# Designing a nanobody against a carrier domain

The binder covers a helical face of the target and the loops beside it, a surface mixing hydrophobic, polar and charged side chains. The target is a carrier domain-containing protein from Pseudonocardiaceae. All structures and outcomes here come from model predictions, not experiments.

Target sequence: MPTPAFDSILLRHLRFAPDGQPLEPDASLRELGLDSMRSVELLFDLEDHYQVTLDEEALNAATFATPRSLYDAVLRAGGSESGALAS

Starting nanobody: QVQLVESGGGLVQSGDSLRLSCTASGRSISGLIMGWYRQAPGKRRELVADINSGGIINYADSVKGRFTISRDNTKDTVYLQMNSLKPEDTAVYYCNALEEDAINLYWGKGTQVTVSS

Backbone model:
Amino acid sequence: MPTPAFDSILLRHLRFAPDGQPLEPDASLRELGLDSMRSVELLFDLEDHYQVTLDEEALNAATFATPRSLYDAVLRAGGSESGALAS
Amino acid sequence: QVQLVESGGGLVQSGDSLRLSCTASGRSISGLIMGWYRQAPGKRRELVADINSGGIINYADSVKGRFTISRDNTKDTVYLQMNSLKPEDTAVYYCNALEEDAINLYWGKGTQVTVSS
């Protein structure tokens, strides 16, 4: 389940995210305004925050489809909320 | 599926020029967004320039007017012409490729550019 910390990073890169509403874990990121170039910047922010590197198999459209799928990829790469700011 | 190999880096003096090349193998670049990123010691990787499949180009403000990105789809190669180099341009430069409608993102291994004062 995506956390508020994850969502705050993600929201910086969404052009059409609704103001004042929670980000639904299964919402389409593409429909919320995530494009390919913004996805590269989002990737960098996530990798820096969680101190992980997503491999090439994770860098695909399915991974970036929803907040849930992207958060799950960060966790699979070894990210955790407890370790995010310690590095 | 796509391998990217950068070349052309080196040690140069302030004010010099360098030309970086990035050659793709495994598939054609004609449908891809191609880009150059750089990472200086102690800094995060940042966009330098990108060029989409239709030839639309973006530059970082710090390089605008000094760097030129171009692509040659017949050779599956993207170039970065770097003029008027400054010590602040010292970094590892990475080529990347991605699809416009999806995130299939590929990175090269990088090429070092060092600009001495």
């Amino acid at each position: 389940m995506p956390t508020p910390a994850f969502d705050s990073i993600l929201l910086r890169h969404l052009r059409f995210a609704p103001d004042g509403q929670p980000l639904e874990p299964d919402a389409s990121l593409r429909e919320l305004g995530l494009d390919s170039m913004r996805s590269v910047e989002l990737l960098f922010d996530l990798e820096d925050h969680y101190q992980v590197t997503l491999d090439e198999e994770a860098l695909n459209a399915a991974t970036f489809a929803t907040p849930r799928s992207l958060y799950d990829a960060v966790l699979r790469a070894g990210g955790s909320e407890s370790g995010a700011l310690a590095s | 599926q796509v391998q990217l190999v950068e070349s052309g880096g080196g040690l140069v003096q302030s004010g010099d020029s360098l030309r970086l090349s990035c050659t793709a193998s495994g598939r054609s670049i004609s449908g891809l967004i191609m880009g150059w990123y750089r990472q200086a010691p102690g800094k995060r990787r940042e966009l330098v320039a990108d060029i989409n499949s239709g030839g639309i180009i973006n530059y970082a403000d710090s390089v605008k007017g000094r760097f030129t990105i171009s692509r040659d789809n017949t050779k599956d190669t993207v170039y970065l012409q770097m003029n008027s180099l400054k010590p602040e341009d010292t970094a590892v430069y990475y080529c990347n490729a991605l699809e416009e409608d999806a995130i299939n993102l590929y990175w090269g291994k990088g090429t070092q550019v060092t600009v001495s004062s």

Numbering is sequential along each chain. Substituted residues belong to the binder, and the partners they touch belong to the target. Each candidate is built from and compared with the incumbent, the best design so far.

## 1. What do D101Y, I103S and N104Y do?

In the binder's CDR3 loop, Asp101 forms a salt bridge with Arg30, Ile103 rests against Ser39 and Phe64, and Asn104 grazes Leu59, Asn60 and Ala61. The candidate is expected to be a weaker binder. Its placement is uncertain, but losing both a charge pair and hydrophobic packing could explain the drop.

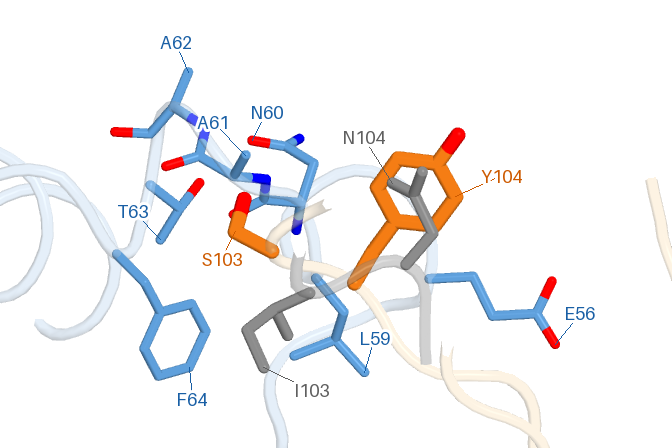
I103S and N104Y, overlaid on the earlier pose near target Asn60 and Phe64, with old side chains gray, new ones orange and target residues blue. Here and below, any dashes link polar atoms that lie close in one sampled model; only those that persist from model to model count as bonds in the text.

## 2. How do I33A, L98H and N104D fare?

Ile33, in CDR1, touches Met37, while Leu98 sits against Ser36 and Val40, and Asn104 makes only glancing contact. The set is predicted to diminish binding. No reliable pose emerges; smaller or more polar side chains may cover the hydrophobic surface poorly.

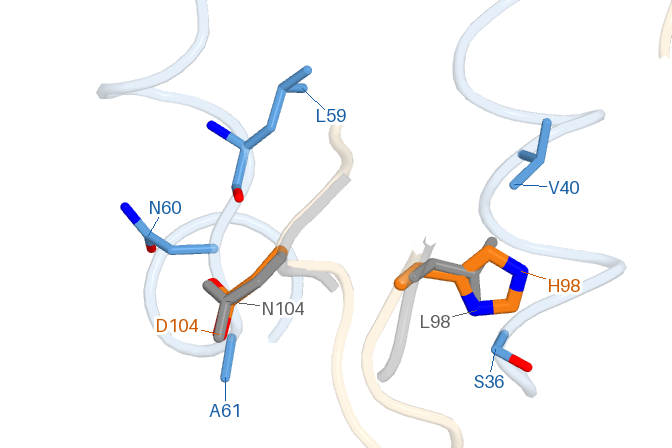
L98H and N104D with target Ser36, Val40 and Asn60.

## 3. What happens with E100Y?

Glu100 hydrogen-bonds to Ser36 through its backbone. Tyrosine is expected to reduce affinity. The pose is uncertain, and a backbone contact alone does not explain why the side chain matters.

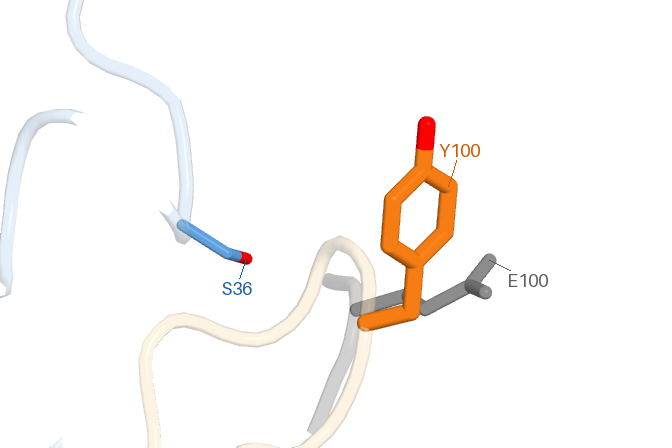
E100Y beside target Ser36.

## 4. What follows from D50L, E100V and L105S?

Asp50, in CDR2, brushes Met37, and Glu100 bonds to Ser36. Leu105 packs against Val40 and Leu59, also pairing backbones with Leu59. Together the substitutions are predicted to diminish binding. No dependable pose results, though serine plausibly leaves that hydrophobic patch uncovered.

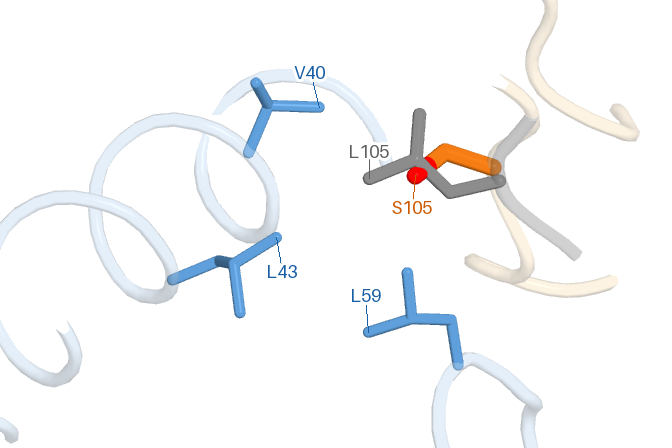
L105S overlaid on the earlier pose, with target Val40, Leu43 and Leu59.

## 5. What about N58T, E100T and I103L?

Asn58, in CDR2, has no stable partner. Glu100 bonds to Ser36, and Ile103 contacts Ser39, Phe64 and the Asn60 backbone. A weaker binder is expected, and its pose is uncertain. Every candidate so far that removes the acid at 100 has lost ground, hinting that its charge matters.

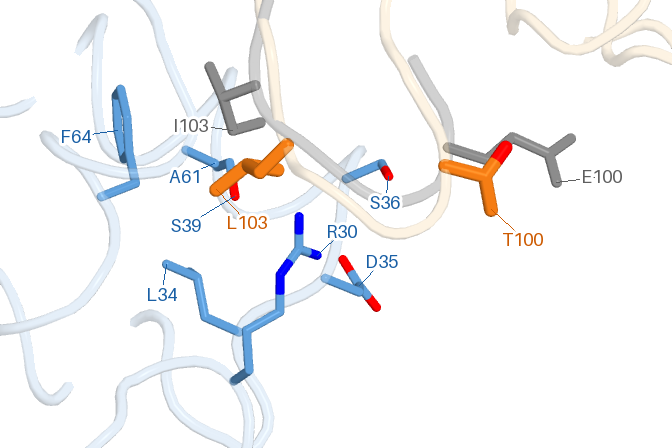
I103L and E100T near target Arg30, Ser36 and Phe64.

## 6. What do E100D, I103L and L105I do?

Glu100 bonds to Ser36, Ile103 lies against Ser39 and Phe64, and Leu105 covers Val40 and Leu59. The trio is predicted to boost binding greatly, and the candidate becomes the incumbent.

Asp100 bonds to Ser36 with both side chain and backbone, and its backbone also reaches Arg30. Leu103 meets Arg30, Leu34, Asp35 and Phe64. Ile105 keeps the old contacts and adds Ser39 and Phe64. The shorter acid and reshaped hydrophobic side chains may fit more closely, but their contributions cannot be separated here.

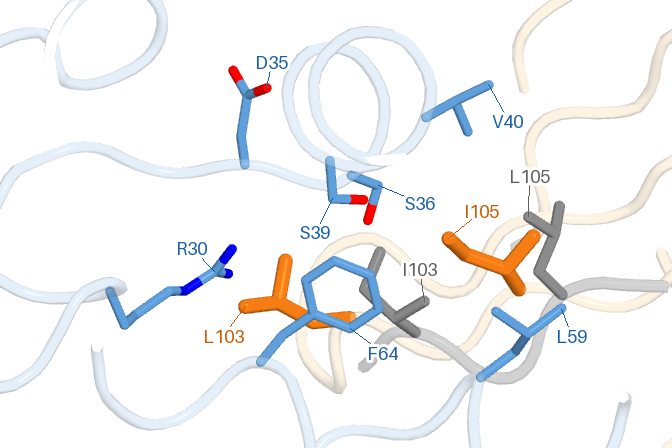
I103L and L105I among target Arg30, Val40, Leu59 and Phe64.

## 7. How does L103I fare?

Leu103 leans on Arg30, Leu34, Asp35 and Phe64. Restoring isoleucine is expected to enhance affinity substantially, and it is carried forward.

Ile103 retains those partners, adds Ser39 and pairs backbones with Ala61, while the backbone of binder Ala102 bonds to Ser36. Branching nearer the backbone may seat this version of the loop better. The previous gain therefore probably came from Asp100, Ile105 or both.

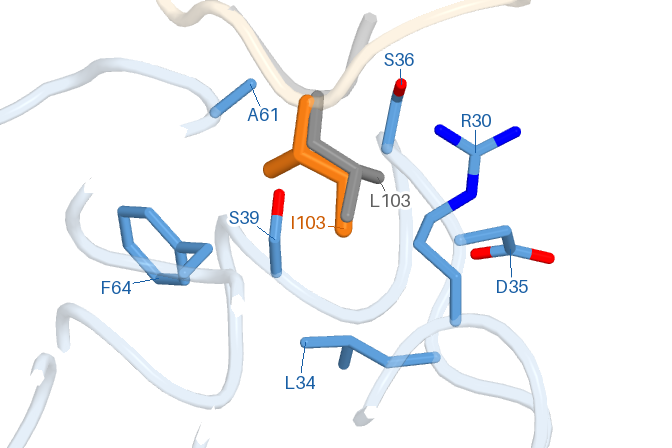
L103I with target Ser39, Ala61 and Phe64.

## 8. What happens with D50A, E99F and I105V?

Asp50 skims Met37, Glu99 bonds to Ser36 through its backbone, and Ile105 spans Ser39, Val40, Leu59 and Phe64. The candidate is expected to be a much weaker binder. With no trustworthy pose the cause is unclear, although valine may underfill the space at 105.

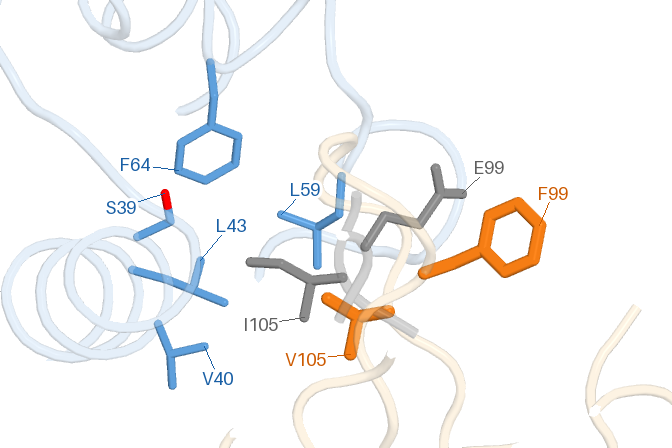
I105V and E99F, with target Val40, Leu59 and Phe64.

## 9. What does G54S do?

Gly54, in CDR2, makes no lasting target contact. Predicted binding is essentially unchanged, so the incumbent stays. Serine finds no partner either, which probably explains the indifference.

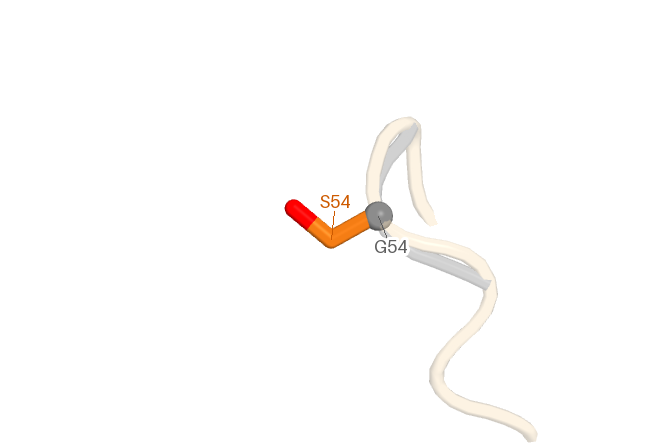
G54S, with no target residue close enough to draw.

## 10. What follows from G54S, A102P and I103L?

Gly54 has no partner, Ala102 bonds to Ser36 through its backbone, and Ile103 contacts Arg30, Leu34, Asp35, Ser39, Ala61 and Phe64. The combination is expected to enhance affinity, and all three substitutions enter the incumbent.

Pro102 only grazes Ala61, while Leu103 packs against Ser36, Ala61 and Phe64 and keeps the backbone pairing. Binder Asp100 gains hydrogen bonds to Ser36, although binder Glu99 and Asn104 lose bonds and framework Arg44 loses its salt bridge to Asp48. Since G54S alone was neutral and leucine previously trailed isoleucine, proline may be shaping the loop to suit leucine, though it is never tested alone.

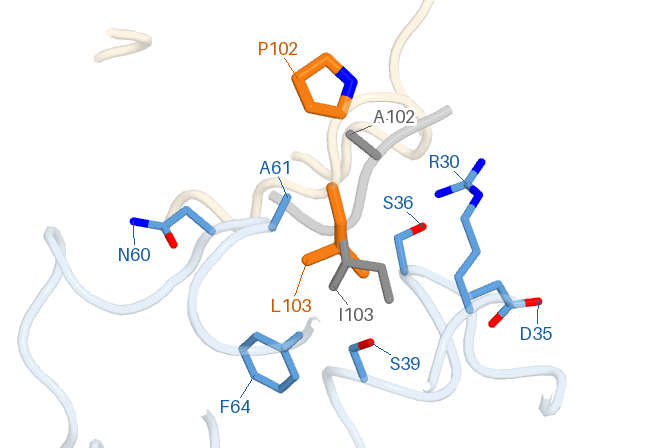
I103L and A102P near target Ser36, Ala61 and Phe64.

## 11. How do I33T, E99D and L103I fare?

Ile33 touches Met37, Glu99 brushes Ser36, and Leu103 contacts Ser36, Ala61 and Phe64. These substitutions are predicted to diminish binding. Thr33 loses Met37, Asp99 stays marginal, and Ile103 shifts toward Leu34 and Asp35. The lost packing or a poorer fit beside proline could be responsible.

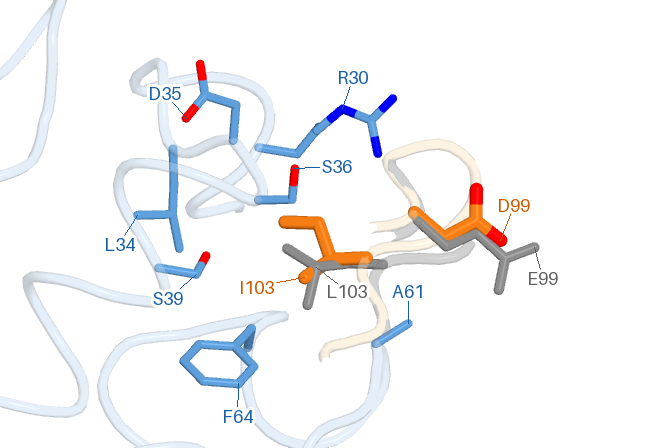
L103I and E99D with target Leu34, Asp35 and Ser36.

## 12. What about D50Y, L98F and L103M?

Asp50 grazes Met37, Leu98 covers Ser36, Met37 and Val40, and Leu103 sits by Ala61 and Phe64. A far weaker binder is expected. Tyr50 packs against Met37, Phe98 keeps the same partners, and Met103 adds Ser39. However, binder Ile33 loses Met37 and Ile105 loses Ser39, suggesting that the larger side chains displace their neighbors.

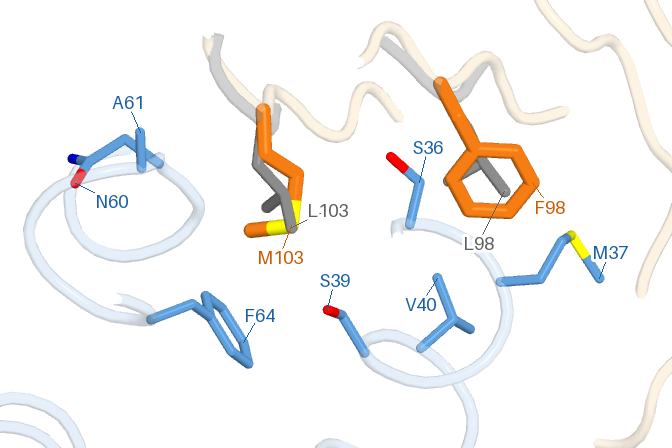
L103M and L98F near target Met37, Ser39 and Phe64.

## 13. What happens with I105T?

Ile105 nestles among Ser39, Val40, Leu59 and Phe64. Threonine is expected to reduce affinity sharply. The pose is uncertain, but this lone substitution shows the position's importance: threonine keeps the branching, yet is shorter and would bring a hydroxyl into mostly nonpolar surroundings.

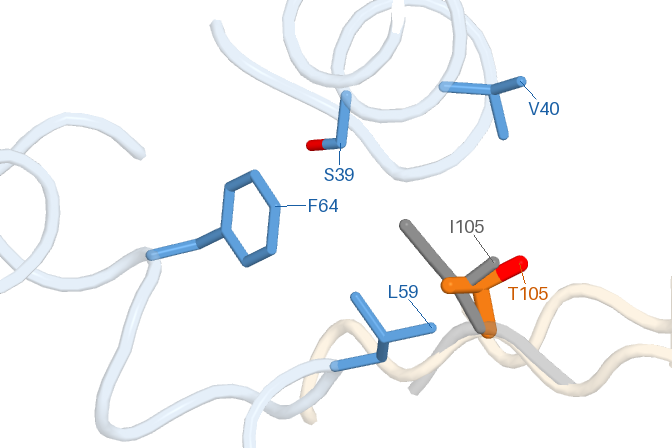
I105T overlaid on the earlier pose, with target Val40, Leu59 and Phe64.

## 14. What do I33V, E99S and D101N do?

Ile33 touches Met37, while Glu99 and Asp101 now merely skim Ser36 and Arg30. Expected affinity holds about level, and the incumbent remains. Val33 loses Met37, and Ser99 and Asn101 stay peripheral. Neither that packing nor those two charges appear essential.

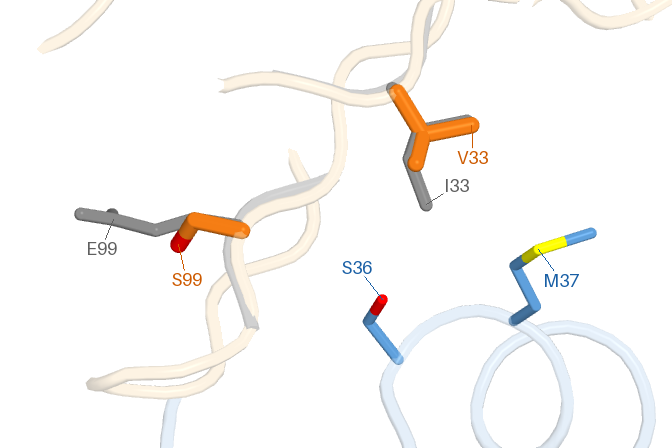
I33V and E99S beside target Ser36 and Met37.

## 15. How do D101Y, N104L and I105L fare?

Asp101 brushes Arg30, Asn104 rests on Asn60, and Ile105 covers the patch around Val40 and Leu59. The set is predicted to diminish binding markedly, and the candidate cannot be placed reliably. Leucine may fit 105 less well despite its equal size, but the other substitutions could also be responsible.

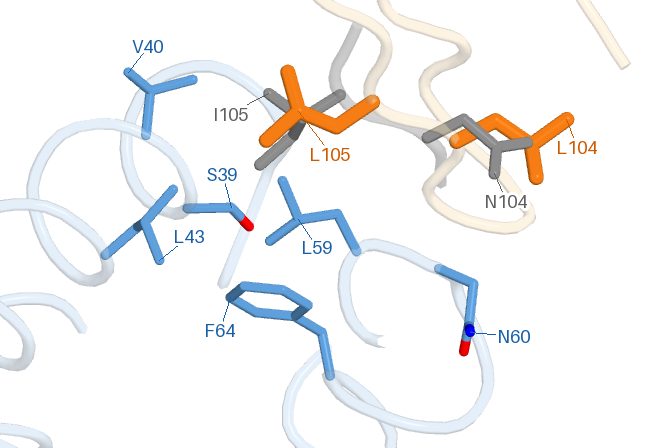
I105L and N104L near target Val40, Leu59 and Asn60.

## 16. What does D100P do?

Asp100 hydrogen-bonds to Arg30 and to both the backbone and side chain of Ser36. The candidate is expected to be a weaker binder. Pro100 just grazes Ser36, and contact with Ser39 passes from binder Ile105 to Leu103. Proline has neither a carboxylate nor a backbone NH, so the missing hydrogen bonds are the likely cost.

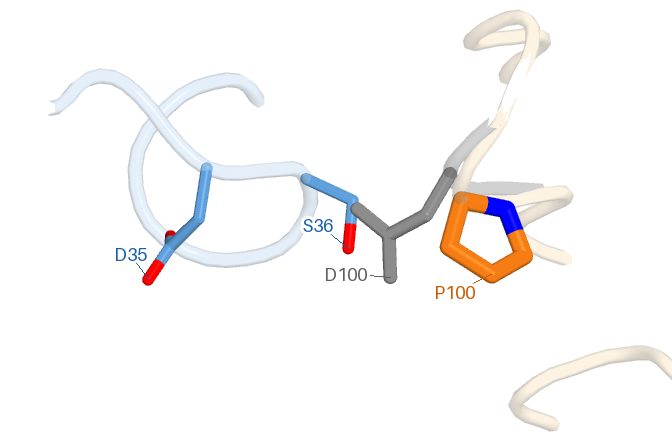
D100P beside target Asp35 and Ser36.

## 17. What follows from D50I, L103F and I105V?

Asp50 skims Met37, Leu103 pairs backbones with Ala61, and Ile105 does so with Leu59. The substitutions are expected to reduce affinity severely. Ile50 packs against Met37, which binder Ile33 loses. Phe103 touches more of the target, but Val105 retains only Val40, and both backbone pairings disappear. A bulky ring alongside a shortened side chain may unseat the loop.

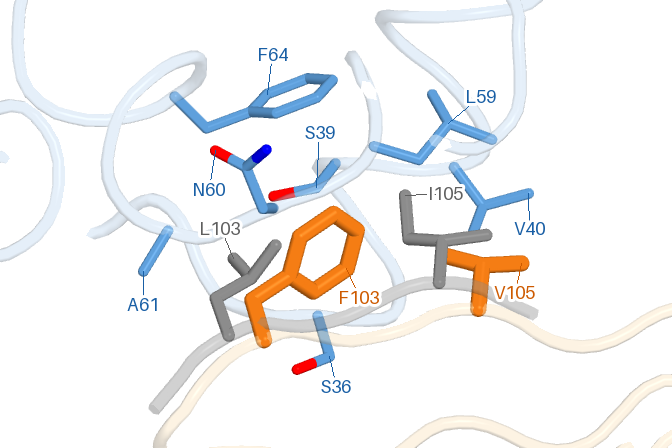
L103F and I105V among target Val40, Leu59, Ala61 and Phe64.

## 18. What happens with D50E, L98I and L103R?

Asp50 brushes Met37, Leu98 covers Ser36, Met37 and Val40, and Leu103 lies against Ser36, Ala61 and Phe64. The trio is predicted to diminish binding greatly.

Glu50 meets Met37, while binder Ile98 and Ile33 lose it. Arg103 hydrogen-bonds to Leu34, Asp35 and Ser39, but brings its positive charge close to Arg30, and binder Asp100 loses its bond to the Ser36 backbone. Repulsion and disturbed contacts may outweigh the new bonds.

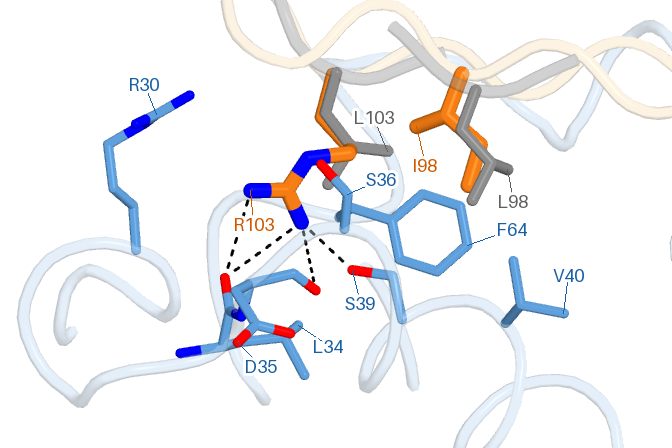
L103R and L98I near target Arg30, Asp35 and Val40.

## What the target wants

The best design is candidate 10, which carries G54S, E100D, A102P, I103L and L105I. It has a confidently modelled interface and is expected to be a much stronger binder than the starting nanobody.

Final sequence: QVQLVESGGGLVQSGDSLRLSCTASGRSISGLIMGWYRQAPGKRRELVADINSSGIINYADSVKGRFTISRDNTKDTVYLQMNSLKPEDTAVYYCNALEDDPLNIYWGKGTQVTVSS

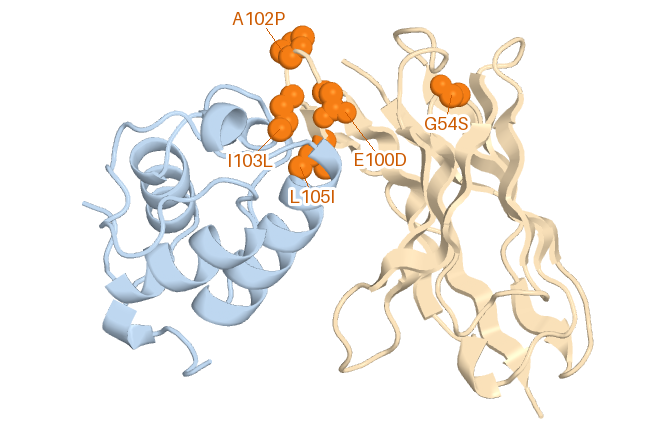
The final complex, with the target pale blue, the binder pale orange and side chains that differ from the start as orange spheres.

The predictions favor a CDR3 with aspartate at 100, bonding to target Ser36 and Arg30, and isoleucine at 105, covering target Val40, Leu59 and Phe64. Position 103 suits a branched hydrophobic side chain: isoleucine with binder Ala102, and apparently leucine with Pro102. Backbone bonds from 103 and 105 to target Ala61 and Leu59 accompany this packing.

Binder Leu98 covers target Met37 and Val40. Framework Tyr37, Arg44, Arg45 and Trp107 gather around target Phe44, with Arg44 also pairing with target Asp45, though these framework positions are never varied. Binder positions 33, 54, 99 and 101 appear to tolerate modest changes.

The predictions argue against losing the acid at 100 or putting a small or polar residue at 105. Less certainly, because these changes come in groups, they disfavor extra bulk at 50, 98 and 103, and positive charge near target Arg30.